Redesigning a minibinder for a Kickxellomycotina polysaccharide biosynthesis domain-containing protein

Target sequence: MLPTAEETANLQEIEMQWAVKAMTHAEVYMGILKAKPAKNIKLTQMDEDIYVDFRTEFPTLNIKNLNELEDFKSEAAKKKWRDFVAKYENYITDYNFGSLVRINSDEEYTEKNSMFVLRIQFLCIEIARLKEGYNNGFYEPSN

Starting minibinder, 74 residues: QLKFSGEAIVFFIRKLRDFSFFDDFFNPSNMPKMPLSPSEIDALIEALEEILKKNGSDPEVESQLKVLKKLKKK

This is the structural model for those sequences.
């Protein structure tokens, strides 16, 4: 069934909302990385549990530099992520929100260095980046 | 406050739309509404108007502006 003009406008509103909220979330998160040493940053009440679960399921995933196809879009990756994400549906309220992750952990959010993931995937990657030292370079002590 | 340029905003809206939604994981039509604040609406309008001024007519950007201006009047 073809969408009406009203349905098309509503979808555009939802798309703009999601893009803006994901971009705003990314700006806030980058601000946090710059304001506090990485060791002092907690993203959830479950950071330790998420990290252990993530590295059990994805022991060799290169969080320093993500590969969109290999790490997220291949059939094998999609199956693993589907099973993983389902575990958090009742524990992380916004687990399925659209979020932006940086592809190269050494760089900030730019068009080329950003990709969309689910919020729980963002949490996995960034908690691991915090714990494994890949986010240490952003902290800006008072100058 | 939003620090992304209007060009970045349009880029990410398009990337979200073009993103392959495998199954139900990342489908904008299934996501909850997250209303834009008045300041977010104002910033978006300014950014998109700047795009039209710099790049000329763009039906997609004009359509997005129409939606935002309607939201601003609420």
């Amino acid at each position: 069934m073809l969408p009406t003009a009203e349905e098309t406008a509503n979808l555009q509103e939802i798309e703009m909302q999601w893009a803006v909220k994901a971009m705003t979330h990314a700006e806030v998160y980058m601000g946090i990385l710059k304001a506090k040493p990485a060791k002092n940053i907690k993203l959830t009440q479950m950071d330790e549990d998420i990290y252990v679960d993530f590295r059990t399921e994805f022991p060799t995933l290169n969080i320093k530099n993500l590969n969109e196809l290999e790490d997220f879009k291949s059939e094998a990756a999609k199956k693993k992520w589907r099973d993983f994400v389902a575990k958090y549906e009742n524990y992380i309220t916004d687990y399925n929100f659209g979020s932006l992750v940086r592809i190269n952990s050494d760089e900030e959010y730019t068009e080329k260095n950003s990709m969309f993931v689910l919020r729980i995937q963002f949490l996995c990657i960034e908690i691991a980046r915090l714990k494994e030292g890949y986010n240490n370079g952003f902290y800006e002590p008072s100058n | 406050q939003l620090k992304f340029s209007g060009e970045a905003i349009v880029f990410f809206i398009r990337k979200l739309r073009d993103f392959s939604f495998f199954d139900d994981f990342f489908n904008p039509s299934n996501m909850p509404k997250m209303p834009l604040s008045p300041s977010e609406i104002d910033a978006l309008i300014e950014a998109l108007e700047e795009i039209l001024k710099k790049n000329g007519s763009d039906p997609e950007v004009e359509s997005q502006l129409k939606v935002l201006k309607k939201l601003k009047k609420k």

The target is a polysaccharide biosynthesis domain-containing protein from Kickxellomycotina, possibly just one domain of it. The site centres on a target helix where hydrophobic Met16, Trp18, Val20 and Met23 mix with charged Glu15 and Lys21, flanked by Phe97, Glu111 and Phe116. The binder covers it with three helices and a long loop between the first two. All structures and binding effects here are computed predictions, and none is an experimental measurement.

What does Lys3Arg/Met34Ser/Leu36His/Leu71His do to the starting design? In the long loop, Met34 lies against target Trp18, Lys21 and Phe97, and Leu36 against target Gln17 and Val20. Lys3 grazes target Glu27, and Leu71, in helix 3, meets target Glu13.

Predicted binding is reduced, and the mutant cannot be placed reliably on the target. Making two hydrophobic loop residues polar may be the cost, though neither is tested alone.

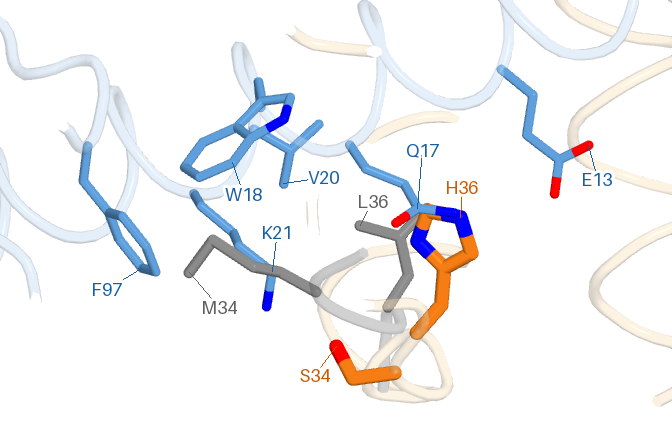
Leu36His and Met34Ser near target Gln17, Trp18, Val20, Lys21 and Phe97, with old side chains gray, new ones orange and target residues blue. Throughout, dashed lines are the polar contacts of just the one model drawn; the text counts only contacts that most of the models share.

How does Ile9Leu/Lys15Glu/Lys33Val/Leu71Phe fare? In helix 1, Ile9 rests on target Met23 and Lys15 skims target residues Ser114 to Phe116. Loop residue Lys33 touches target Ile14, and Leu71 target Glu13.

Predicted affinity decreases, with no dependable structure to inspect. One possibility is that a new acid at binder position 15 sits poorly near target Glu111.

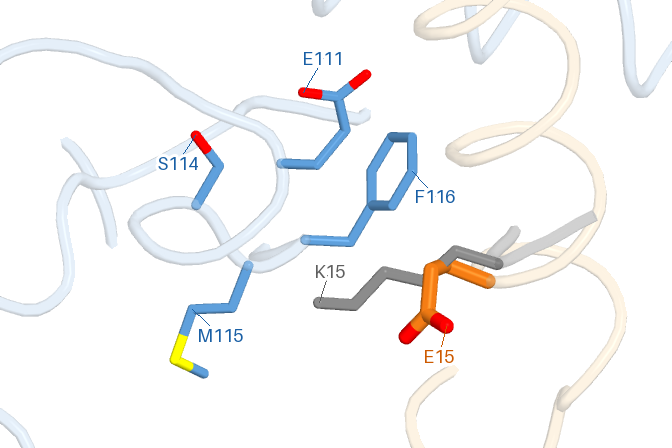
Lys15Glu beside target Glu111, Ser114, Met115 and Phe116.

What about Phe4Asn/Ile13Arg/Leu36Phe? Phe4, in the N-terminal loop, covers target Met23, Ile13 in helix 1 covers target Met16, and Leu36 meets target Gln17 and Val20.

Predicted binding is reduced, and the binder's position is uncertain. Both target methionines probably favor hydrophobic neighbours over an amide or a charge.

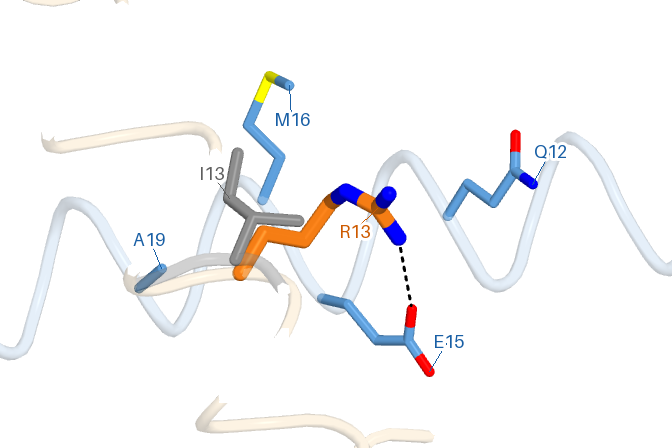
Ile13Arg with target Gln12, Glu15, Met16 and Ala19.

What follows from Leu2Phe/Phe4Trp/Phe12Lys? Leu2 brushes target Glu27, and Phe4 touches target Met23. Phe12 projects from helix 1 among target Met23, Leu100, Glu111, Ser114 and Phe116.

Predicted affinity decreases, and no convincing complex emerges. Lysine is the likeliest culprit, since burying a charge in a largely hydrophobic pocket is costly.

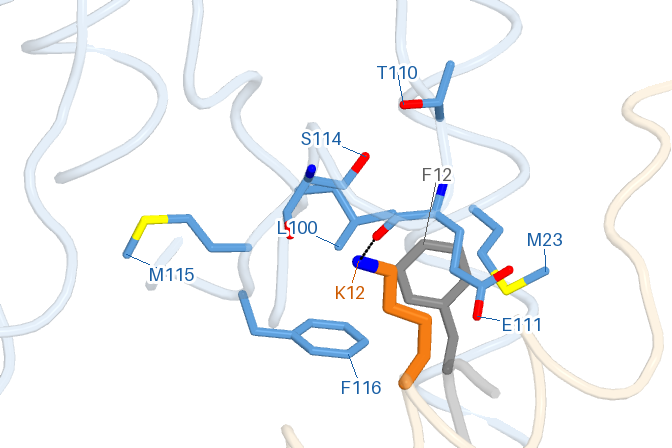
Phe12Lys among target Met23, Leu100, Glu111 and Phe116.

Which way does Phe19Tyr/Gln64Leu go? Phe19, in the long loop, leans on target Lys73, and Gln64, in helix 3, on target Met16.

Predicted binding is improved, making this mutant the running best. Tyr19 keeps the old contact, hydrogen bonds to target Glu68 and reaches target Phe116, while Leu64 spans target Gln12 and Met16. Either the added hydroxyl or the extra packing could be responsible.

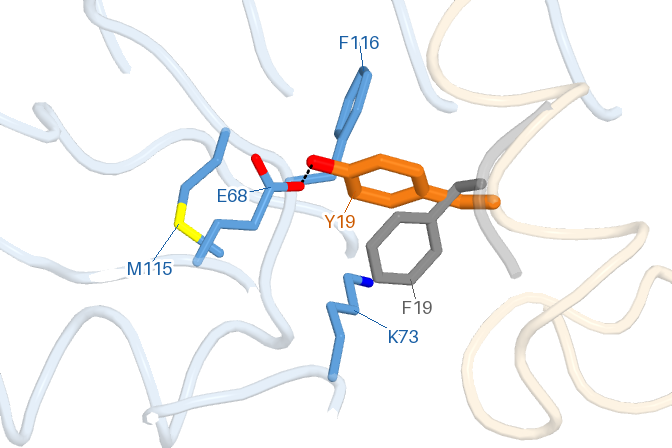
Phe19Tyr near target Glu68, Lys73 and Phe116.

How does the target receive Met34Leu/Leu36Met/Leu64Val? Met34 contacts target Trp18, Lys21 and Phe97, Leu36 target Gln17 and Val20, and Leu64 target Gln12 and Met16.

Predicted affinity decreases sharply, leaving no trustworthy bound arrangement. All three positions stay hydrophobic, so shape or reach may matter, but there are no contacts to confirm this.

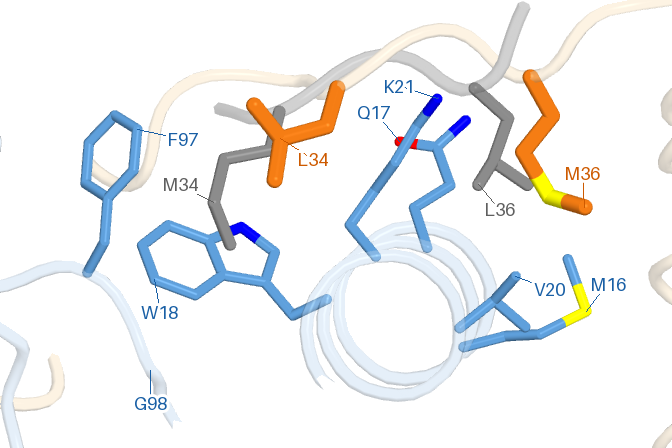
Met34Leu and Leu36Met with target Gln17, Trp18, Val20, Lys21 and Phe97.

What happens with Leu2Asn/Ile13Val/Pro32Lys/Lys33Val? Loop residue Pro32 sits against target Trp18 and Phe97, its backbone hydrogen bonded to the tryptophan. Ile13 touches target Met16, while Leu2 and Lys33 just reach target Glu27 and Gln17, respectively.

Predicted binding is reduced. Val33 settles against target Gln17 and Trp18, but Lys32 retains only target Phe97. Proline's rigidity may help hold the loop in place for its hydrogen bond.

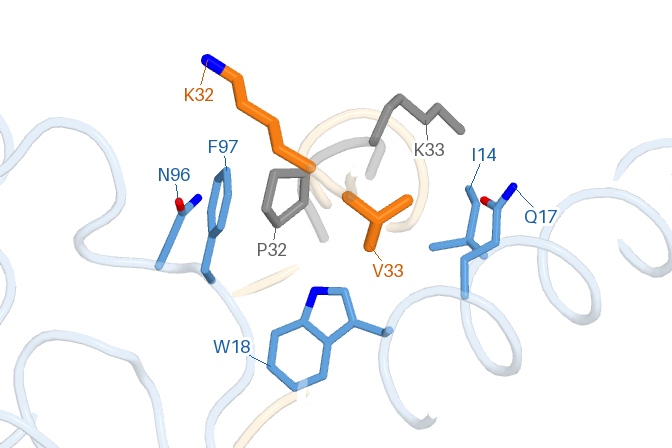
Pro32Lys and Lys33Val beside target Gln17, Trp18 and Phe97.

Does Phe12Trp/Leu36Tyr help or hurt? It enlarges both Phe12, in the pocket by target Met23 and Leu100, and Leu36, over target Gln17 and Val20.

Predicted affinity decreases. Trp12 keeps most pocket contacts, though not target Glu111, and Tyr36 adds a hydrogen bond to the backbone of target Gln17. Crowding is possible, but the contacts offer no clear explanation.

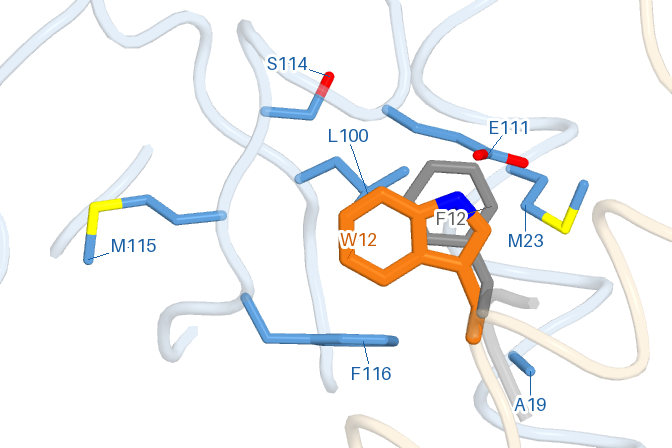
Phe12Trp among target Met23, Leu100, Ser114 and Phe116.

What is the effect of Pro32Tyr/Leu68Phe? Pro32 lies on target Trp18 and Phe97, and Leu68, in helix 3, on target Met16.

Predicted binding is greatly reduced. The binder shifts, and Tyr32 touches target Ile14, giving up both former partners and the backbone hydrogen bond. Phe68 still meets target Met16, so the loop replacement looks more suspect.

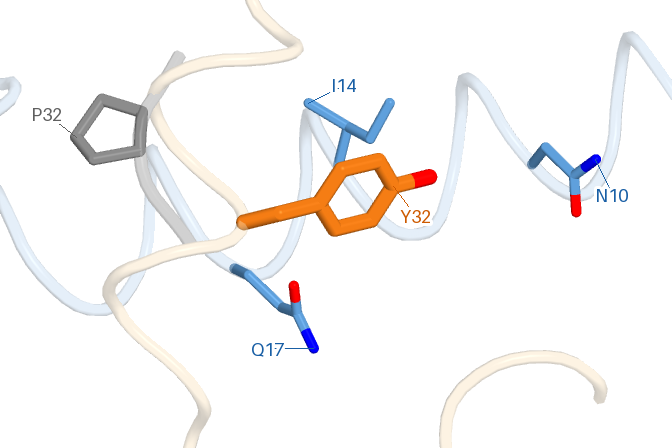
Pro32Tyr near target Asn10, Ile14 and Gln17, with the old binder overlaid on the new pose.

And Phe4Leu/Ile13Glu? Each original side chain rests on a target methionine, Phe4 on Met23 and Ile13 on Met16.

Predicted affinity decreases. Both contacts survive, but binder Glu13 lies close to target Glu15, which loses its salt bridge with binder Arg17. Repulsion between the acids is a plausible cause.

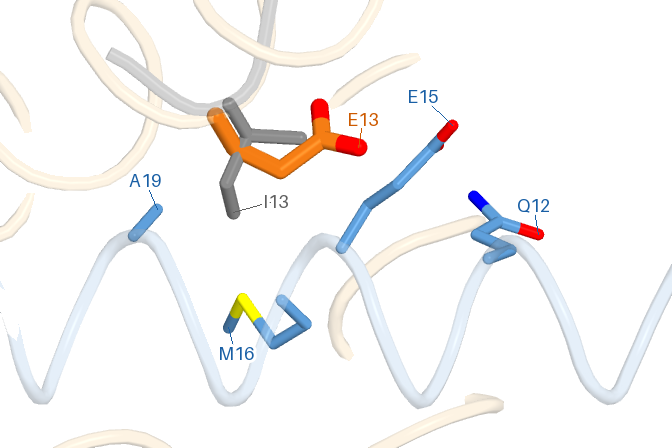
Ile13Glu with target Gln12, Glu15, Met16 and Ala19.

How does Asp23His/Met34Val/Ser63His compare with the running best? Loop residue Asp23 forms a salt bridge with target Lys73, Met34 touches target Trp18, Lys21 and Phe97, and Ser63, in helix 3, hydrogen bonds to target Gln12.

Predicted binding is reduced. His63 preserves its hydrogen bond, but His23 lacks the salt bridge and the shorter Val34 misses target Trp18. Binder Phe26 also loses contacts, so the cost may be spread along the loop.

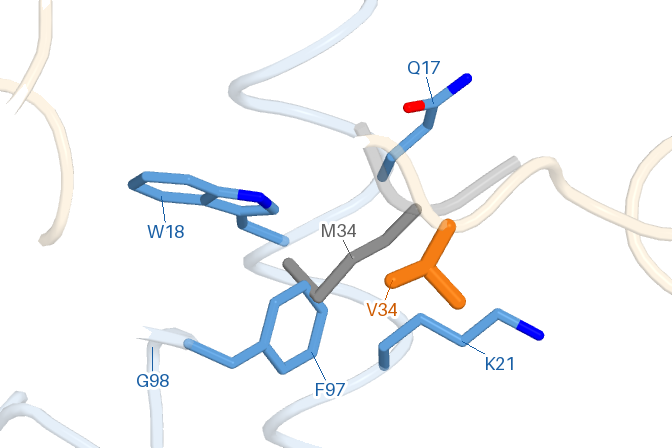
Met34Val near target Trp18, Lys21 and Phe97.

What comes of Ile13Phe/Tyr19Asp/Ser20Phe/Leu44Ile? Ile13 meets target Met16, and Tyr19 target Glu68, Lys73 and Phe116. Neighbouring Ser20 grazes target Glu15, while Leu44, in helix 2, covers target Val20.

Predicted affinity decreases, although both new phenylalanines add packing. Asp19 pairs with target Lys73 but also approaches the like-charged target Glu68. Losing the ring at position 19, along with some contacts of binder Phe26, may outweigh the gains.

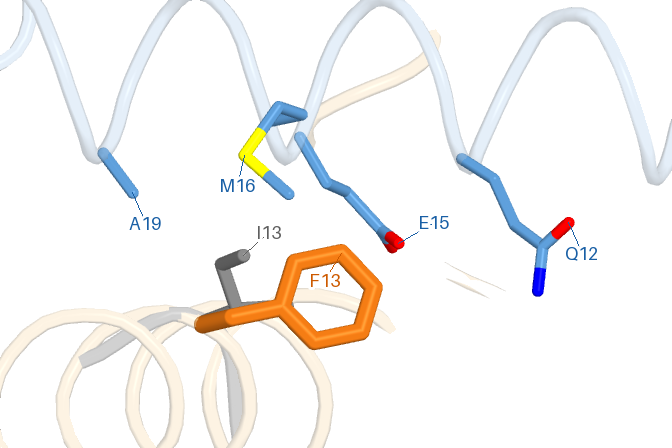
Ile13Phe beside target Glu15, Met16 and Ala19.

Where does Phe4Val/Pro28Tyr/Pro32Tyr lead? Phe4 touches target Met23. In the long loop, Pro28 touches target Leu11, and Pro32 target Trp18 and Phe97.

There is a large decrease in predicted affinity. Val4 keeps its partner and Tyr28 adds target Ile14, but Tyr32 finds no stable contact. Another steep loss involving Pro32Tyr strengthens the case for that proline, without isolating it.

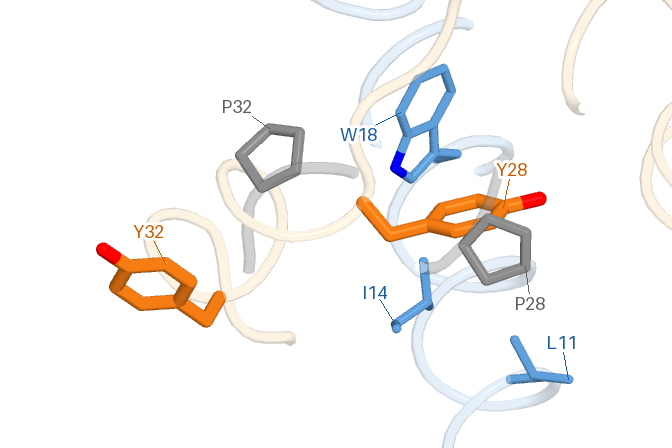
Pro32Tyr and Pro28Tyr near target Leu11, Ile14 and Trp18, with the old binder overlaid on the new pose.

What does Arg17Glu/Met31Gln change? Arg17, in helix 1, forms a salt bridge with target Glu15, and loop residue Met31 lies on target Ile14 and Trp18.

Predicted binding is reduced. Binder Glu17 now faces another acid, while Gln31 keeps target Trp18 and trades target Ile14 for Asn96. Turning attraction into repulsion is the simplest explanation.

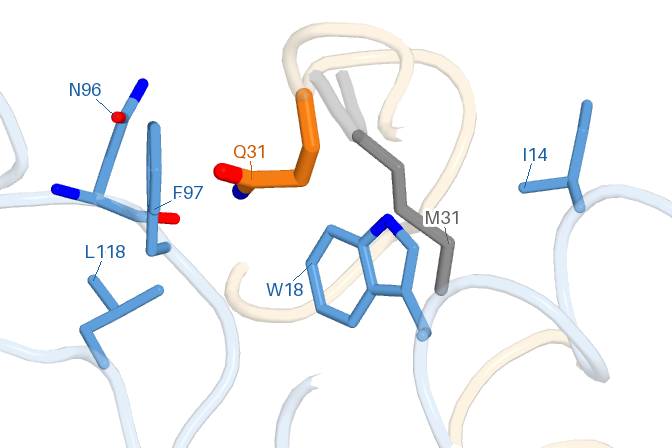
Met31Gln with target Ile14, Trp18, Asn96 and Phe97.

How about Phe11Tyr/Leu16Val/Pro28Leu/Lys74Arg? In helix 1, Phe11 meets target Glu111, and Leu16 target Glu15, Trp18 and Phe116. Pro28 touches target Leu11, and the C-terminal Lys74 has no lasting partner.

Predicted affinity increases, and all four replacements are carried forward. Tyr11 keeps its contact, Val16 adds target Ala19, Leu28 moves onto target Ile14 and Trp18, and Arg74 forms a salt bridge with target Glu13. A closer hydrophobic fit along the target helix may contribute, though the credit cannot be divided.

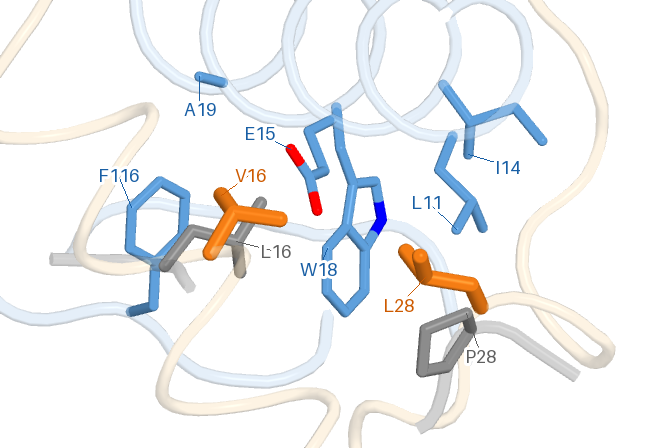
Leu16Val and Pro28Leu among target Ile14, Trp18, Ala19 and Phe116.

What results from Tyr19Phe/Met34Lys/Leu64Glu? Tyr19 hydrogen bonds to target Glu68 and touches target Lys73 and Phe116. Met34 now engages target Gln17, Lys21 and Phe97, and Leu64 covers target Gln12 and Met16.

Predicted binding is improved, and this mutant becomes the running best. Phe19 lies along target Phe116, Val117 and Leu118, a hydrophobic strand that plausibly suits a ring without a hydroxyl. Lys34 only brushes target Gln17, and Glu64 keeps the old packing but nears target Glu15, so their contacts do not explain the gain.

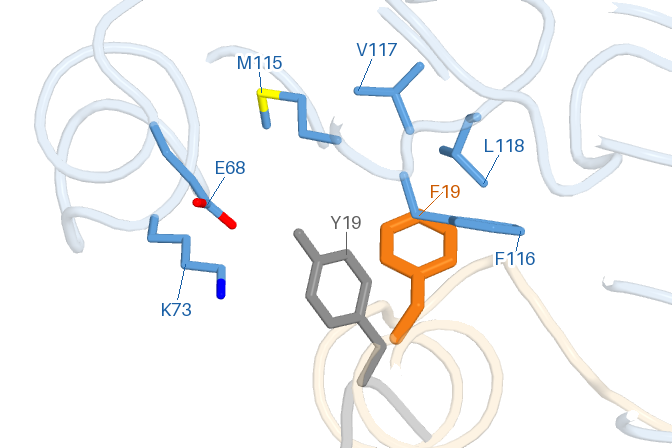
Tyr19Phe with target Glu68, Lys73, Phe116, Val117 and Leu118.

How does Phe12Met/Phe26Leu perform? Phe12 sits among target Met23, Leu100 and Ser114, and loop residue Phe26 against target Trp18, Phe97 and Gly98.

Predicted binding is strongly reduced. Met12 stays by target Met23 and Leu100, but Leu26 leaves its patch for target Leu118, and the binder's N-terminus loses contacts. These sites seem to need the broad faces of aromatic rings, although either replacement could dominate.

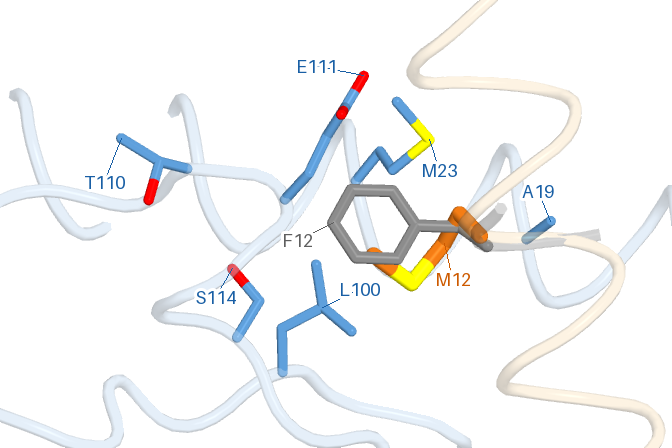
Phe12Met among target Ala19, Met23, Leu100 and Ser114.

What does Glu7Asp/Ala8Thr/Ile9Val do in helix 1? Glu7 lies near the like-charged target Glu111, which Ala8 scarcely reaches, and Ile9 rests on target Met23.

Predicted affinity increases, so the running best takes on all three replacements. Asp7 is hardly in contact with target Glu111, Thr8 rests against it, and Val9 retains target Met23. The shorter acid probably eases repulsion while threonine fills a small gap.

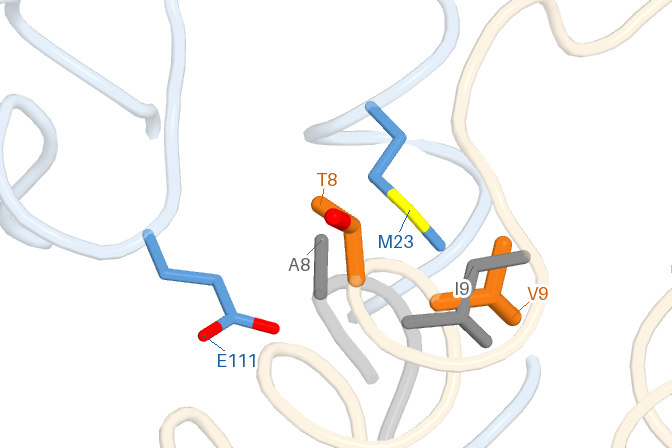
Ala8Thr and Ile9Val beside target Met23 and Glu111.

Which way does Phe4Tyr/Tyr11Glu/Phe21Trp/Leu71Tyr move the prediction? Phe4 now contacts target Met23, Glu27 and Tyr109. Tyr11 touches target Glu111, Leu71 touches target Glu13, and loop residue Phe21 has no regular partner.

Predicted affinity decreases steeply. Tyr4 keeps only target Met23, and binder Lys3 and Thr8 lose their contacts. Trp21 merely grazes target Leu11, and Tyr71 keeps its partner. A disturbed N-terminus and the new acid against target Glu111 are both plausible causes.

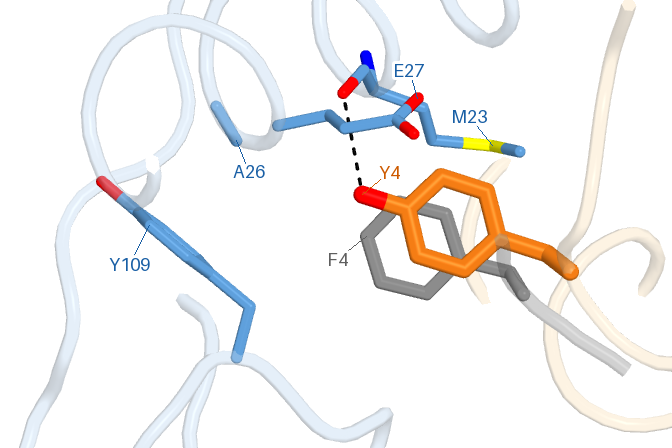
Phe4Tyr near target Met23, Ala26, Glu27 and Tyr109.

The best design overall is the one that gains Glu7Asp/Ala8Thr/Ile9Val, and its predicted binding is greatly improved over the start. It also carries Phe11Tyr/Leu16Val/Pro28Leu/Met34Lys/Gln64Glu/Lys74Arg, with position 19 back to phenylalanine.

Its sequence is: QLKFSGDTVVYFIRKVRDFSFFDDFFNLSNMPKKPLSPSEIDALIEALEEILKKNGSDPEVESELKVLKKLKKR

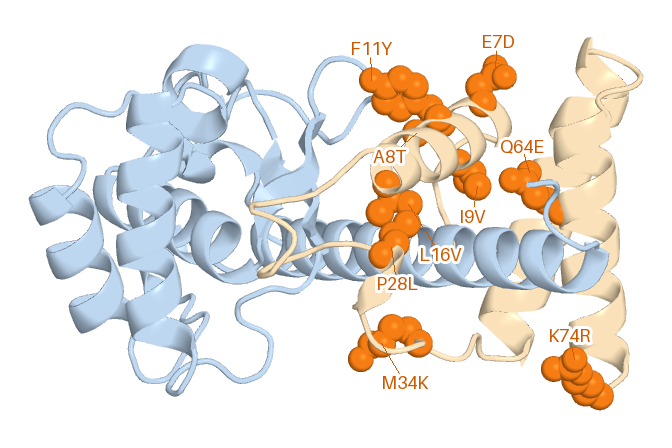
The final complex, with the target pale blue, the binder pale orange and side chains that differ from the start as orange spheres.

The predictions favor a binder that covers the target helix with hydrophobic side chains and sets phenylalanines beside it, though every preference is inferred from combined replacements. Binder Phe4 and Phe12 flank target Met23, Phe19 and Phe25 meet target Leu118, and Phe26 lies against target Trp18 and Phe97. Aliphatic residues suit binder positions 9, 13, 16, 28 and 36, and Pro32 appears to shape the loop around target Trp18.

Among polar positions, the predictions favor binder Arg17 opposite target Glu15, and Asp7 and Thr8 near target Glu111. Position 64 tolerates glutamate, and position 34 accepts a long lysine, which in the final design lies along target Trp18, Lys21 and Phe97. They argue against replacing binder Phe4, Phe12, Phe26 or Pro32, shortening position 34, or putting acids at positions 11, 13, 15, 17 or 19, close to the target's glutamates.